The target is a DUF5049 domain-containing protein from Eubacteriales.

Target sequence: MTDTKERIKAGVKYVASTGITNMFDSPMVQRIAFDNGYYELVNFIEEHKKEYGHLILTGDFPEDFEP

Starting minibinder sequence: SEKKKKKIKKLIEKIEFLTMMRNNLRNSIDALIKKIAKSKKKGKGGPTDKDDIKKLLKMLKKLRPLRDEIEKLIDEAIALA

Co-folded model of the target and the binder:
């Protein structure tokens, strides 16, 4: 579980580093993540859109969140 | 202390993460501002410009909370040092 959260963060860092899209363009973030093997991030955005926005703005998953 | 050092390290990692998010957002805002400015100079005010302006405003709304969070975390790290 902690490992999944770390993989989600790694995917976010990767996509941000590409400079291809702003991180609030979720469909494009998912596409870039999928093309580069960050499947945990793809699923996180698909299933937990609100939590993704929270992560981008605070650097934290919500307290109760278990992906 | 070891516990304090570990907490400061976690704060620094979060600051670095959010700095990446802020830089990405800032670059996207700058690019969109330039796109809109080019469109206006050519006299092309249309539906695409309206969508771009809405997108810009949405991105600008996110910039302040991001900067505030980074500042908060920096203050926390200083207080622990």

All structures and outcomes described here are computed, and none rests on measurement.

Round 1 introduces Asn24Gln and Leu66Gln into the starting binder, the initial parent. Asn24, on helix 1, hydrogen-bonds to the backbone of target Ala16, Thr21 and Met23; Leu66, on helix 2, contacts target Leu57. The pair may render the binder far less potent at binding than the parent. No reliable complex emerges. The longer Gln24 could misplace its amide, but either mutation may be responsible.

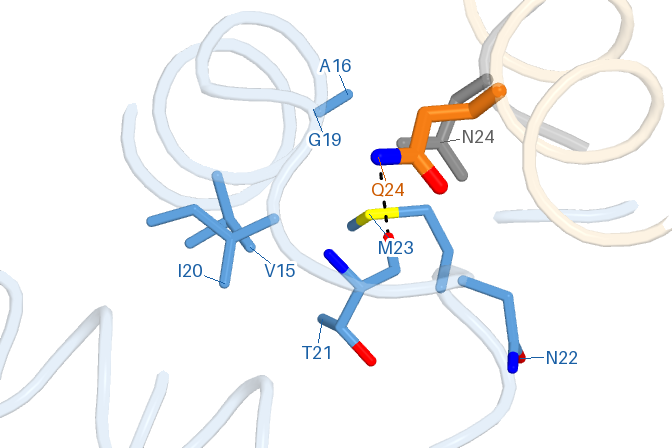
Asn24Gln near target Ala16, Thr21 and Met23, with the old side chain gray, the new one orange and target residues blue. These views use one predicted model apiece and draw its polar contacts as dashes; only those that persist from model to model count as bonds in the text.

Round 2 tests Met20His on helix 1, where methionine lies against target Lys13. Much weaker binding is computed, with no dependable placement of the binder. A rigid, polar ring may fit here less well than an aliphatic chain.

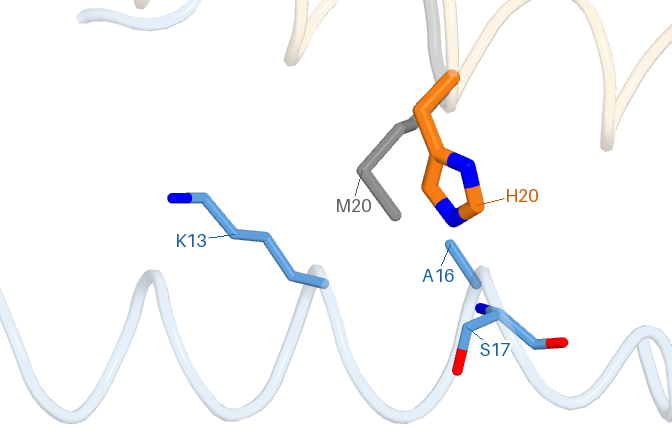
Met20His, overlaid on the parent's pose, near target Lys13, Ala16 and Ser17.

Round 3 makes Leu18Pro, replacing a helix 1 contact with target Thr58 and Gly59. Following this mutation, the modelled complex shows severely impaired binding and no settled geometry. Proline lacks a backbone amide hydrogen and probably disrupts the helix.

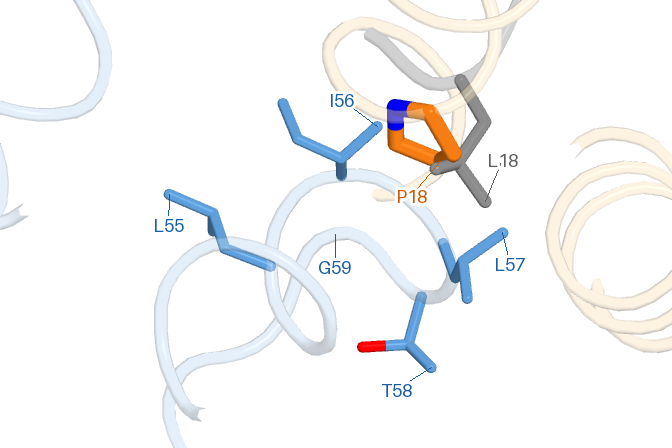
Leu18Pro, overlaid on the parent's pose, near target Leu57, Thr58 and Gly59.

Round 4 combines Met21Ile and Leu66Ile. Met21, on helix 1, touches target Val12 and Ile56, and Leu66 touches target Leu57. The variant is predicted to be affinity-neutral and is not kept. Ile21 meets target Met23 and Ile56, and Ile66 meets target Phe24, apparently trading one set of hydrophobic contacts for another.

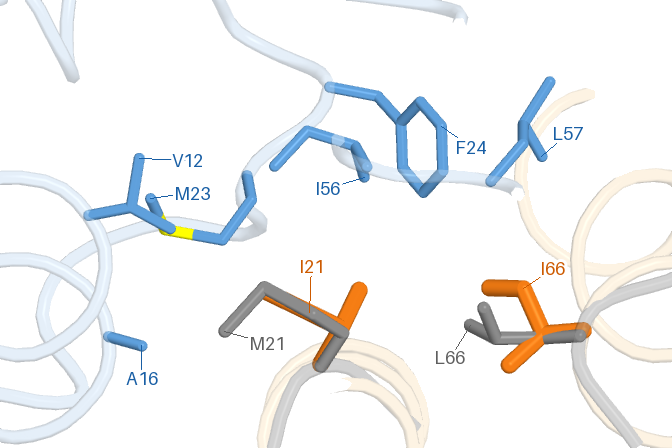
Met21Ile and Leu66Ile near target Val12, Met23, Phe24, Ile56 and Leu57.

Round 5 pairs Met20Val, at the contact with target Lys13, with Glu69Gln, where helix 2 grazes target Leu57 and Thr58. The pair is predicted to be neutral for binding, and the parent stays. Val20 makes little contact, while Gln69 hydrogen-bonds to the backbone of target Thr58 and binder Glu16 forms a salt bridge with target Lys13. Gains and losses may cancel.

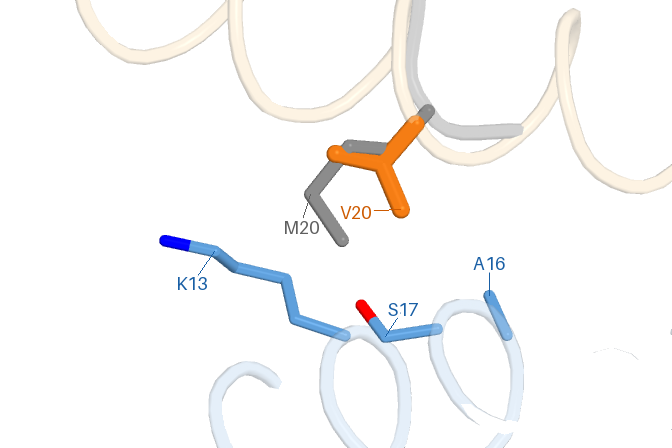
Met20Val near target Lys13, Ala16 and Ser17.

Round 6 makes Lys14Arg and Asn24Tyr. On helix 1, Lys14 touches target Gly59 and forms a salt bridge with target Asp60, while Asn24 bonds to the target backbone. These mutations may leave the binder much less potent at binding. No credible complex is obtained, possibly because tyrosine is too bulky, although its effect is not isolated.

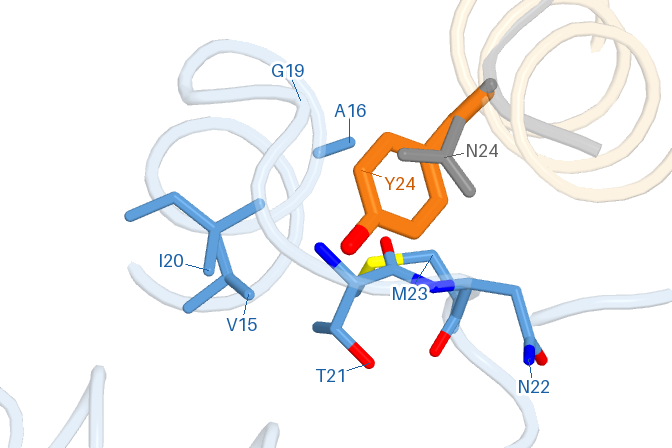
Asn24Tyr, overlaid on the parent's pose, near target Ala16, Thr21 and Met23.

Round 7 introduces Met20Asn, beside target Lys13, and Met21Trp, against target Val12 and Ile56. The computed result is far weaker binding, with the binder's position uncertain. Crowding by tryptophan, lost nonpolar surface at position 20, or both could account for it.

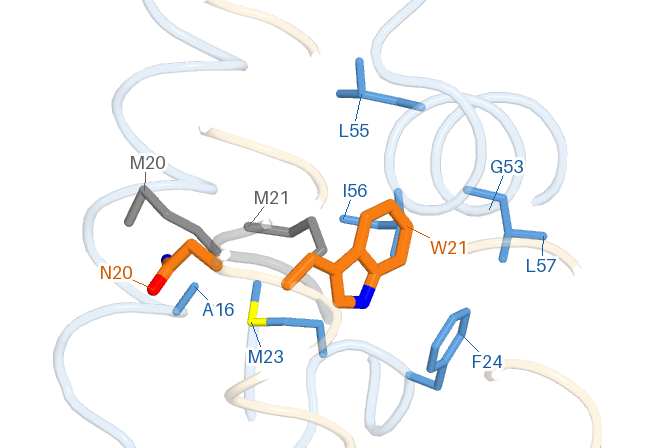
Met21Trp and Met20Asn, overlaid on the parent's pose, near target Ala16, Met23 and Ile56.

Round 8 tests Lys62Phe on helix 2, where lysine rests on target Phe24. Following the mutation, the complex shows improved predicted binding, and the variant becomes the parent. Phe62 contacts both target Phe24 and Leu57, a hydrophobic patch that probably suits an aromatic ring better than a charged side chain.

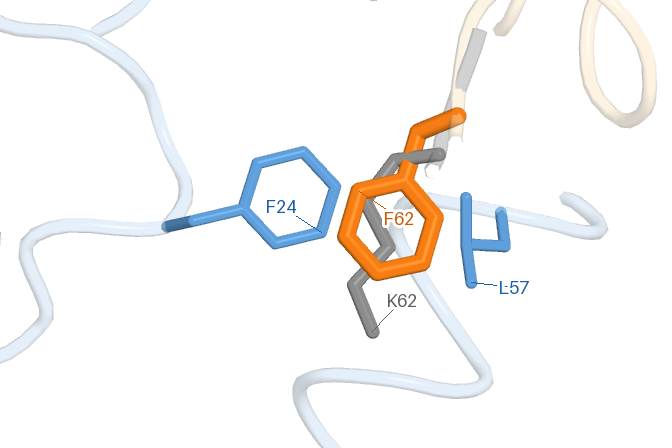
Lys62Phe near target Phe24 and Leu57.

Round 9 makes Asn24Glu, replacing the amide bonded to the backbone of target Ala16, Thr21 and Met23. The change is predicted to be strongly affinity-reducing and yields no trustworthy complex. Glutamate is longer and its carboxylate cannot donate hydrogen bonds, which likely spoils the match to the backbone.

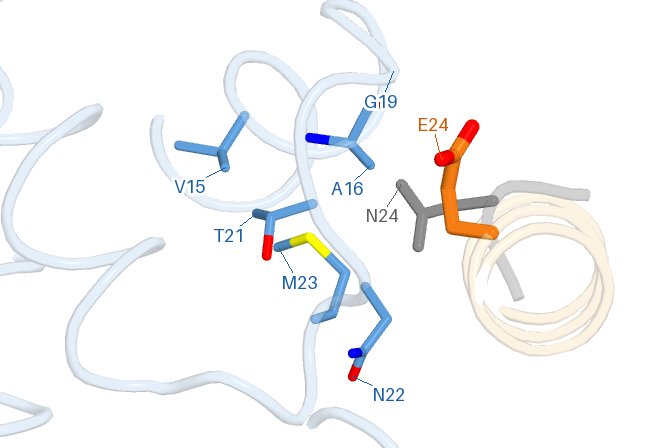
Asn24Glu near target Ala16, Thr21 and Met23.

Round 10 combines Leu25Lys on helix 1 and Met59Tyr on helix 2, whose original residues contact target Phe24 and Asn22, respectively. The pair is computed to be unfavorable for binding. The binder docks differently, with Lys25 forming a salt bridge to target Glu46 and Tyr59 skimming target Glu47. A charge beside target Phe24 may disfavor the original arrangement, though the tyrosine could also contribute.

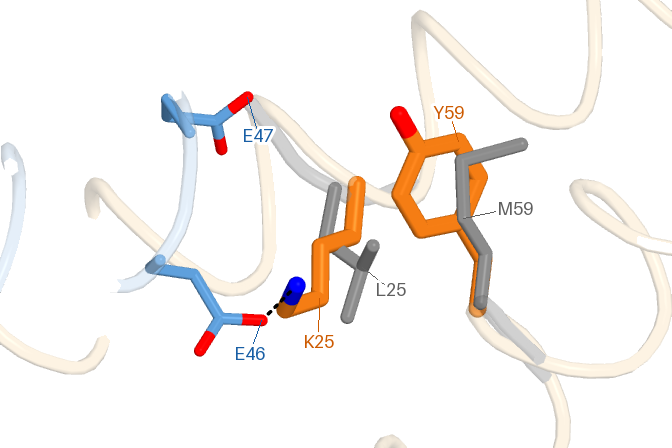
Leu25Lys and Met59Tyr near target Glu46 and Glu47, with the parent overlaid on the new pose.

Round 11 pairs Asn24Asp, at the backbone-bonding position, with Glu69Val, at the fringe of target Leu57 and Thr58. Together they may make the binder far less potent at binding. No well-defined complex results. Aspartate keeps asparagine's size but lacks its hydrogen-bond donor, a plausible cause that cannot be separated from Val69.

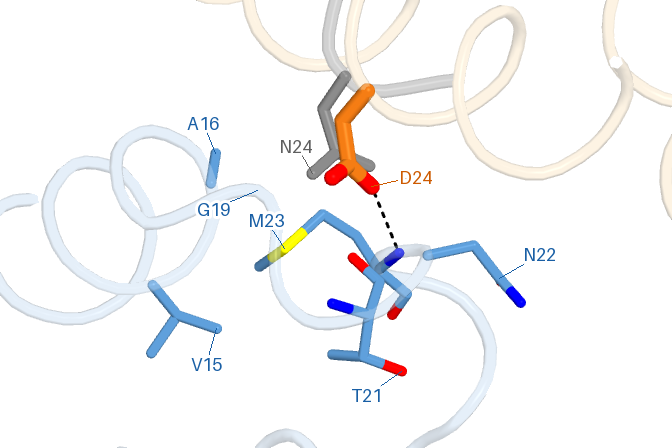
Asn24Asp near target Ala16, Thr21 and Met23.

Round 12 tests Leu66Val at the contact with target Leu57. Weaker binding is computed. Val66 still touches that residue, so the contacts offer no clear explanation, although the shorter side chain may fill the space less completely.

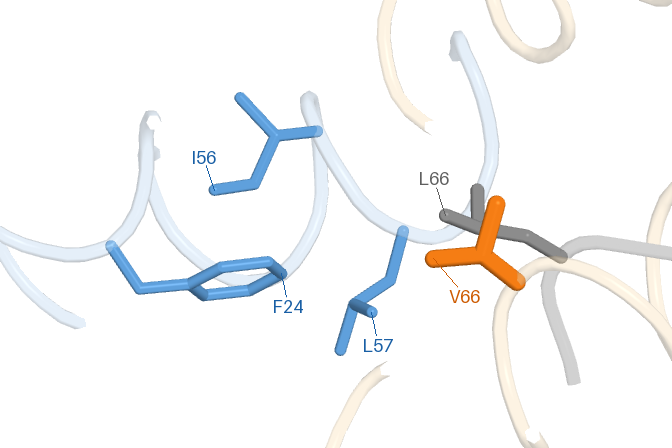
Leu66Val near target Phe24, Ile56 and Leu57.

Round 13 introduces Lys14Gln, at the salt bridge to target Asp60, and Ser28Gln, where helix 1 touches target Asn22. Following both mutations, the modelled complex shows improved binding, and they join Phe62 in the parent. Gln14 hydrogen-bonds to the backbone of target Thr58, and Gln28 to that of target Gly19 while contacting target Thr21 and Asn22. Binder Lys10 takes over the salt bridge, and Asn24 loses its bond to target Met23. The new backbone bonds may explain the gain, but neither mutation is tested alone.

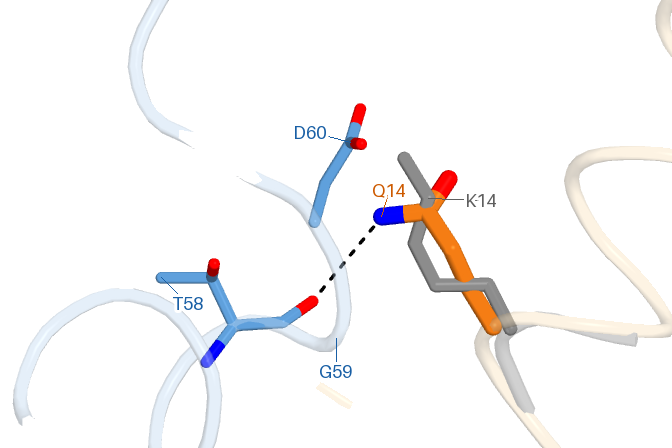
Lys14Gln near target Thr58, Gly59 and Asp60.

Round 14 makes Lys10Arg and Gln14His, changing the helix 1 partners of target Asp60 and Thr58, respectively. The variant is predicted to be sharply affinity-reducing. His14 keeps the backbone bond, but Arg10 has no lasting contact and binder Leu18 loses touch with target Leu57. These differences do not readily explain so large a drop.

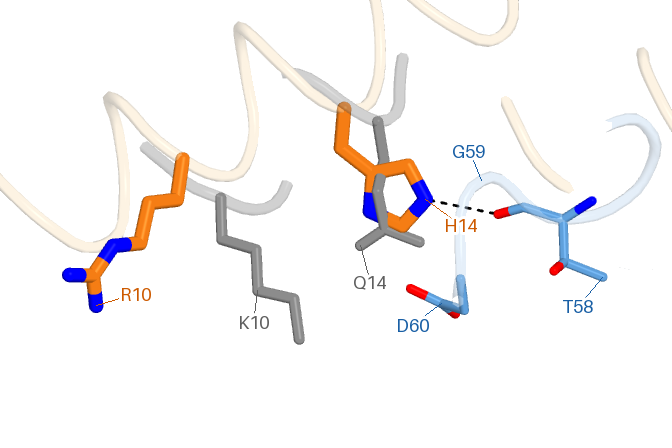
Gln14His and Lys10Arg near target Thr58, Gly59 and Asp60.

Round 15 repeats Met21Ile and Leu66Ile on the current parent, where Met21 contacts target Val12 and Ile56, and Leu66 contacts target Leu57. The pair is predicted to be favorable for binding and is carried forward. Ile21 again meets target Met23 and Ile56, and Ile66 meets target Phe24. Binder Gln14 and Met20 gain contacts with target Asp60 and Ala16, respectively, while the Lys10 salt bridge disappears. The contrast with round 4 suggests that the intervening mutations matter, perhaps because Phe62 and Ile66 pack together around target Phe24.

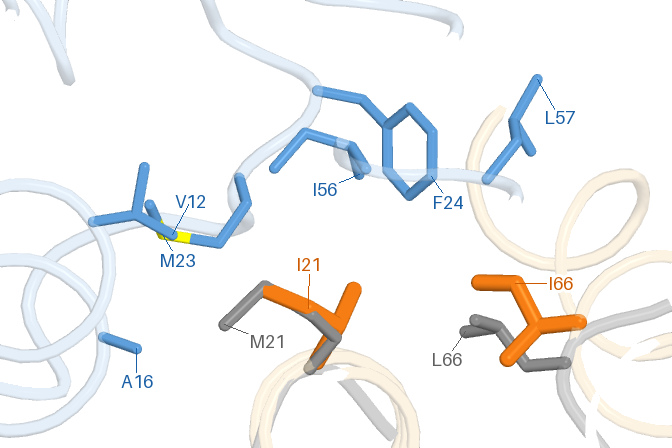
Met21Ile and Leu66Ile near target Met23, Phe24, Ile56 and Leu57.

Round 16 tests Lys55Gln on helix 2, where lysine only brushes target Asn22. The mutation may leave the binder about as potent at binding as the parent, which is retained. Gln55 is similarly peripheral, which probably explains the lack of effect.

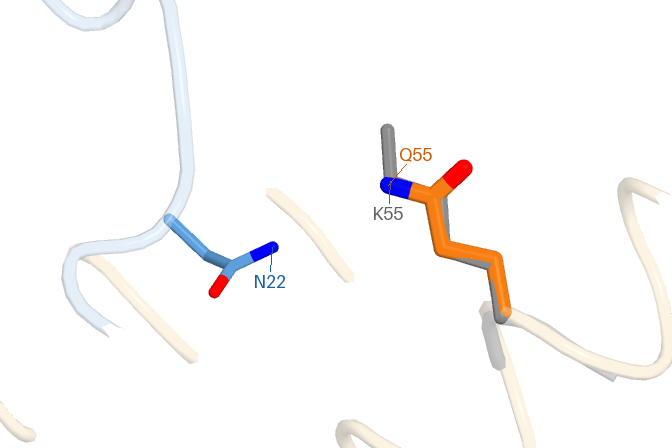
Lys55Gln near target Asn22.

Round 17 combines Met20Ile, against target Lys13 and Ala16, with Ile21Leu, against target Met23 and Ile56. The computation gives weaker binding. Ile20 keeps only target Lys13, Leu21 keeps only target Ile56, and binder Leu25 parts from target Phe24. The lost packing may outweigh gains elsewhere, including a Gln28 bond to the backbone of target Asn22.

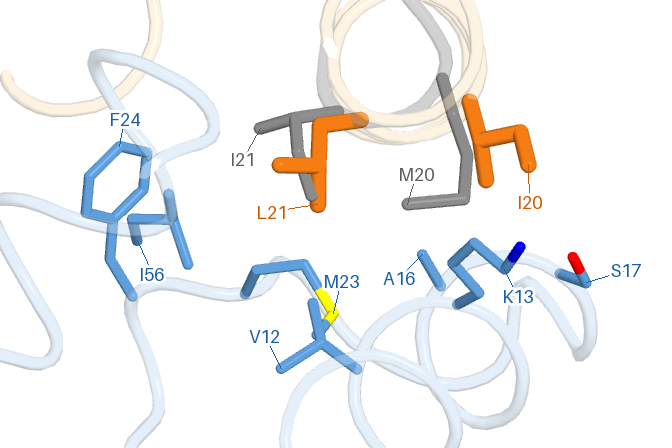
Ile21Leu and Met20Ile near target Lys13, Ala16, Met23 and Ile56.

Round 18 makes Asn24Thr, where asparagine now bonds to the backbone of target Ala16 and Thr21. Following this mutation, predicted binding is greatly impaired. Thr24 scarcely reaches the target, and a restored salt bridge from Lys10 to target Asp60 does not compensate. The short, branched side chain probably cannot reproduce the amide's hydrogen bonds.

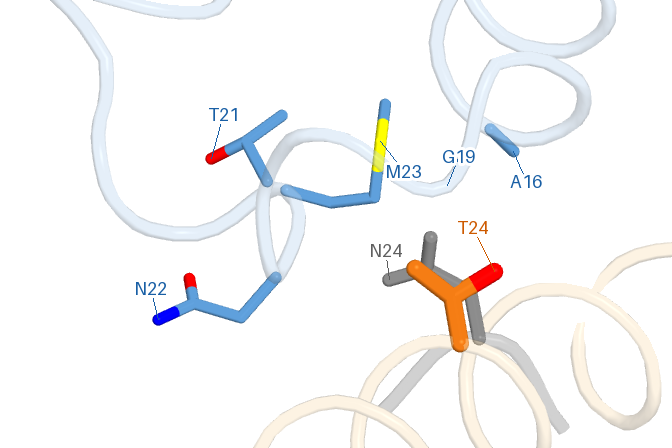
Asn24Thr near target Ala16, Thr21, Asn22 and Met23.

Round 19 pairs Met20Ile, at the contact with target Lys13 and Ala16, with Gly45Ser, at a loop position with no persistent target contact. The pair is computed to be neutral for binding and is not adopted. Ile20 keeps only target Lys13, and Ser45 remains unengaged. Binder Ile66 replaces Leu18 against target Leu57. This result hints that Ile21Leu caused the decline in round 17, although Ile21 loses its packing here without evident cost, so contacts alone do not explain the difference.

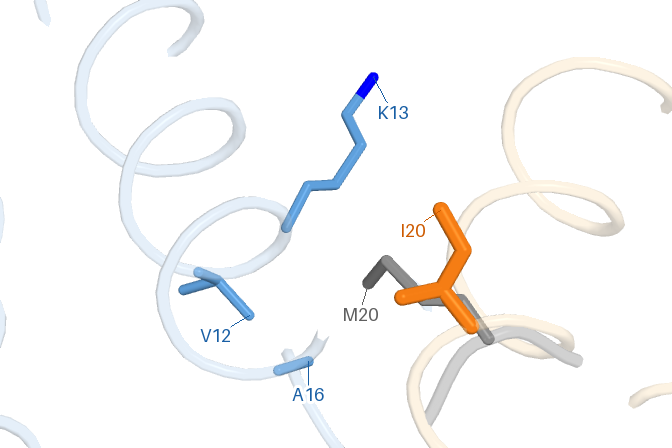
Met20Ile near target Val12, Lys13 and Ala16.

The best design is the parent from round 15, which carries Lys14Gln, Met21Ile, Ser28Gln, Lys62Phe and Leu66Ile. It is predicted to bind far better than the starting design, and its interface is modelled with confidence.

Final sequence: SEKKKKKIKKLIEQIEFLTMIRNNLRNQIDALIKKIAKSKKKGKGGPTDKDDIKKLLKMLKFLRPIRDEIEKLIDEAIALA

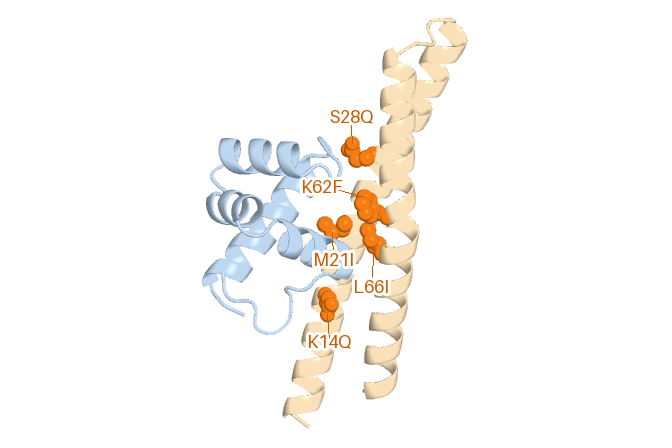
The final complex, with the target pale blue, the binder pale orange and side chains that differ from the start as orange spheres.

The predictions favor a binder that combines hydrogen bonds to the target's backbone with well-fitted hydrophobic packing. Binder Asn24, bonded to target Ala16 and Thr21, appears the most demanding position, since every variant replacing it fares far worse, including the single mutations to glutamate and threonine. Gln14 and Gln28, favored as a pair, add backbone bonds at target Thr58 and Gly19, whereas a salt bridge to target Asp60 appears dispensable.

For packing, the models favor nonpolar Leu25, Phe62 and Ile66 around target Phe24, and Ile21 against target Met23 and Ile56, with the isoleucine pair helping only in the later background. Binder Phe17, never varied, and Leu18 cover the surface around target Gly59. Position 20 appears to accept methionine, valine or isoleucine, and the changes tried at positions 45 and 55 seem to matter little. The predictions argue against proline at binder position 18, histidine at 20 and valine at 66. They also disfavor the pairs Met20Asn with Met21Trp, Met20Ile with Ile21Leu, Leu25Lys with Met59Tyr, and Lys10Arg with Gln14His.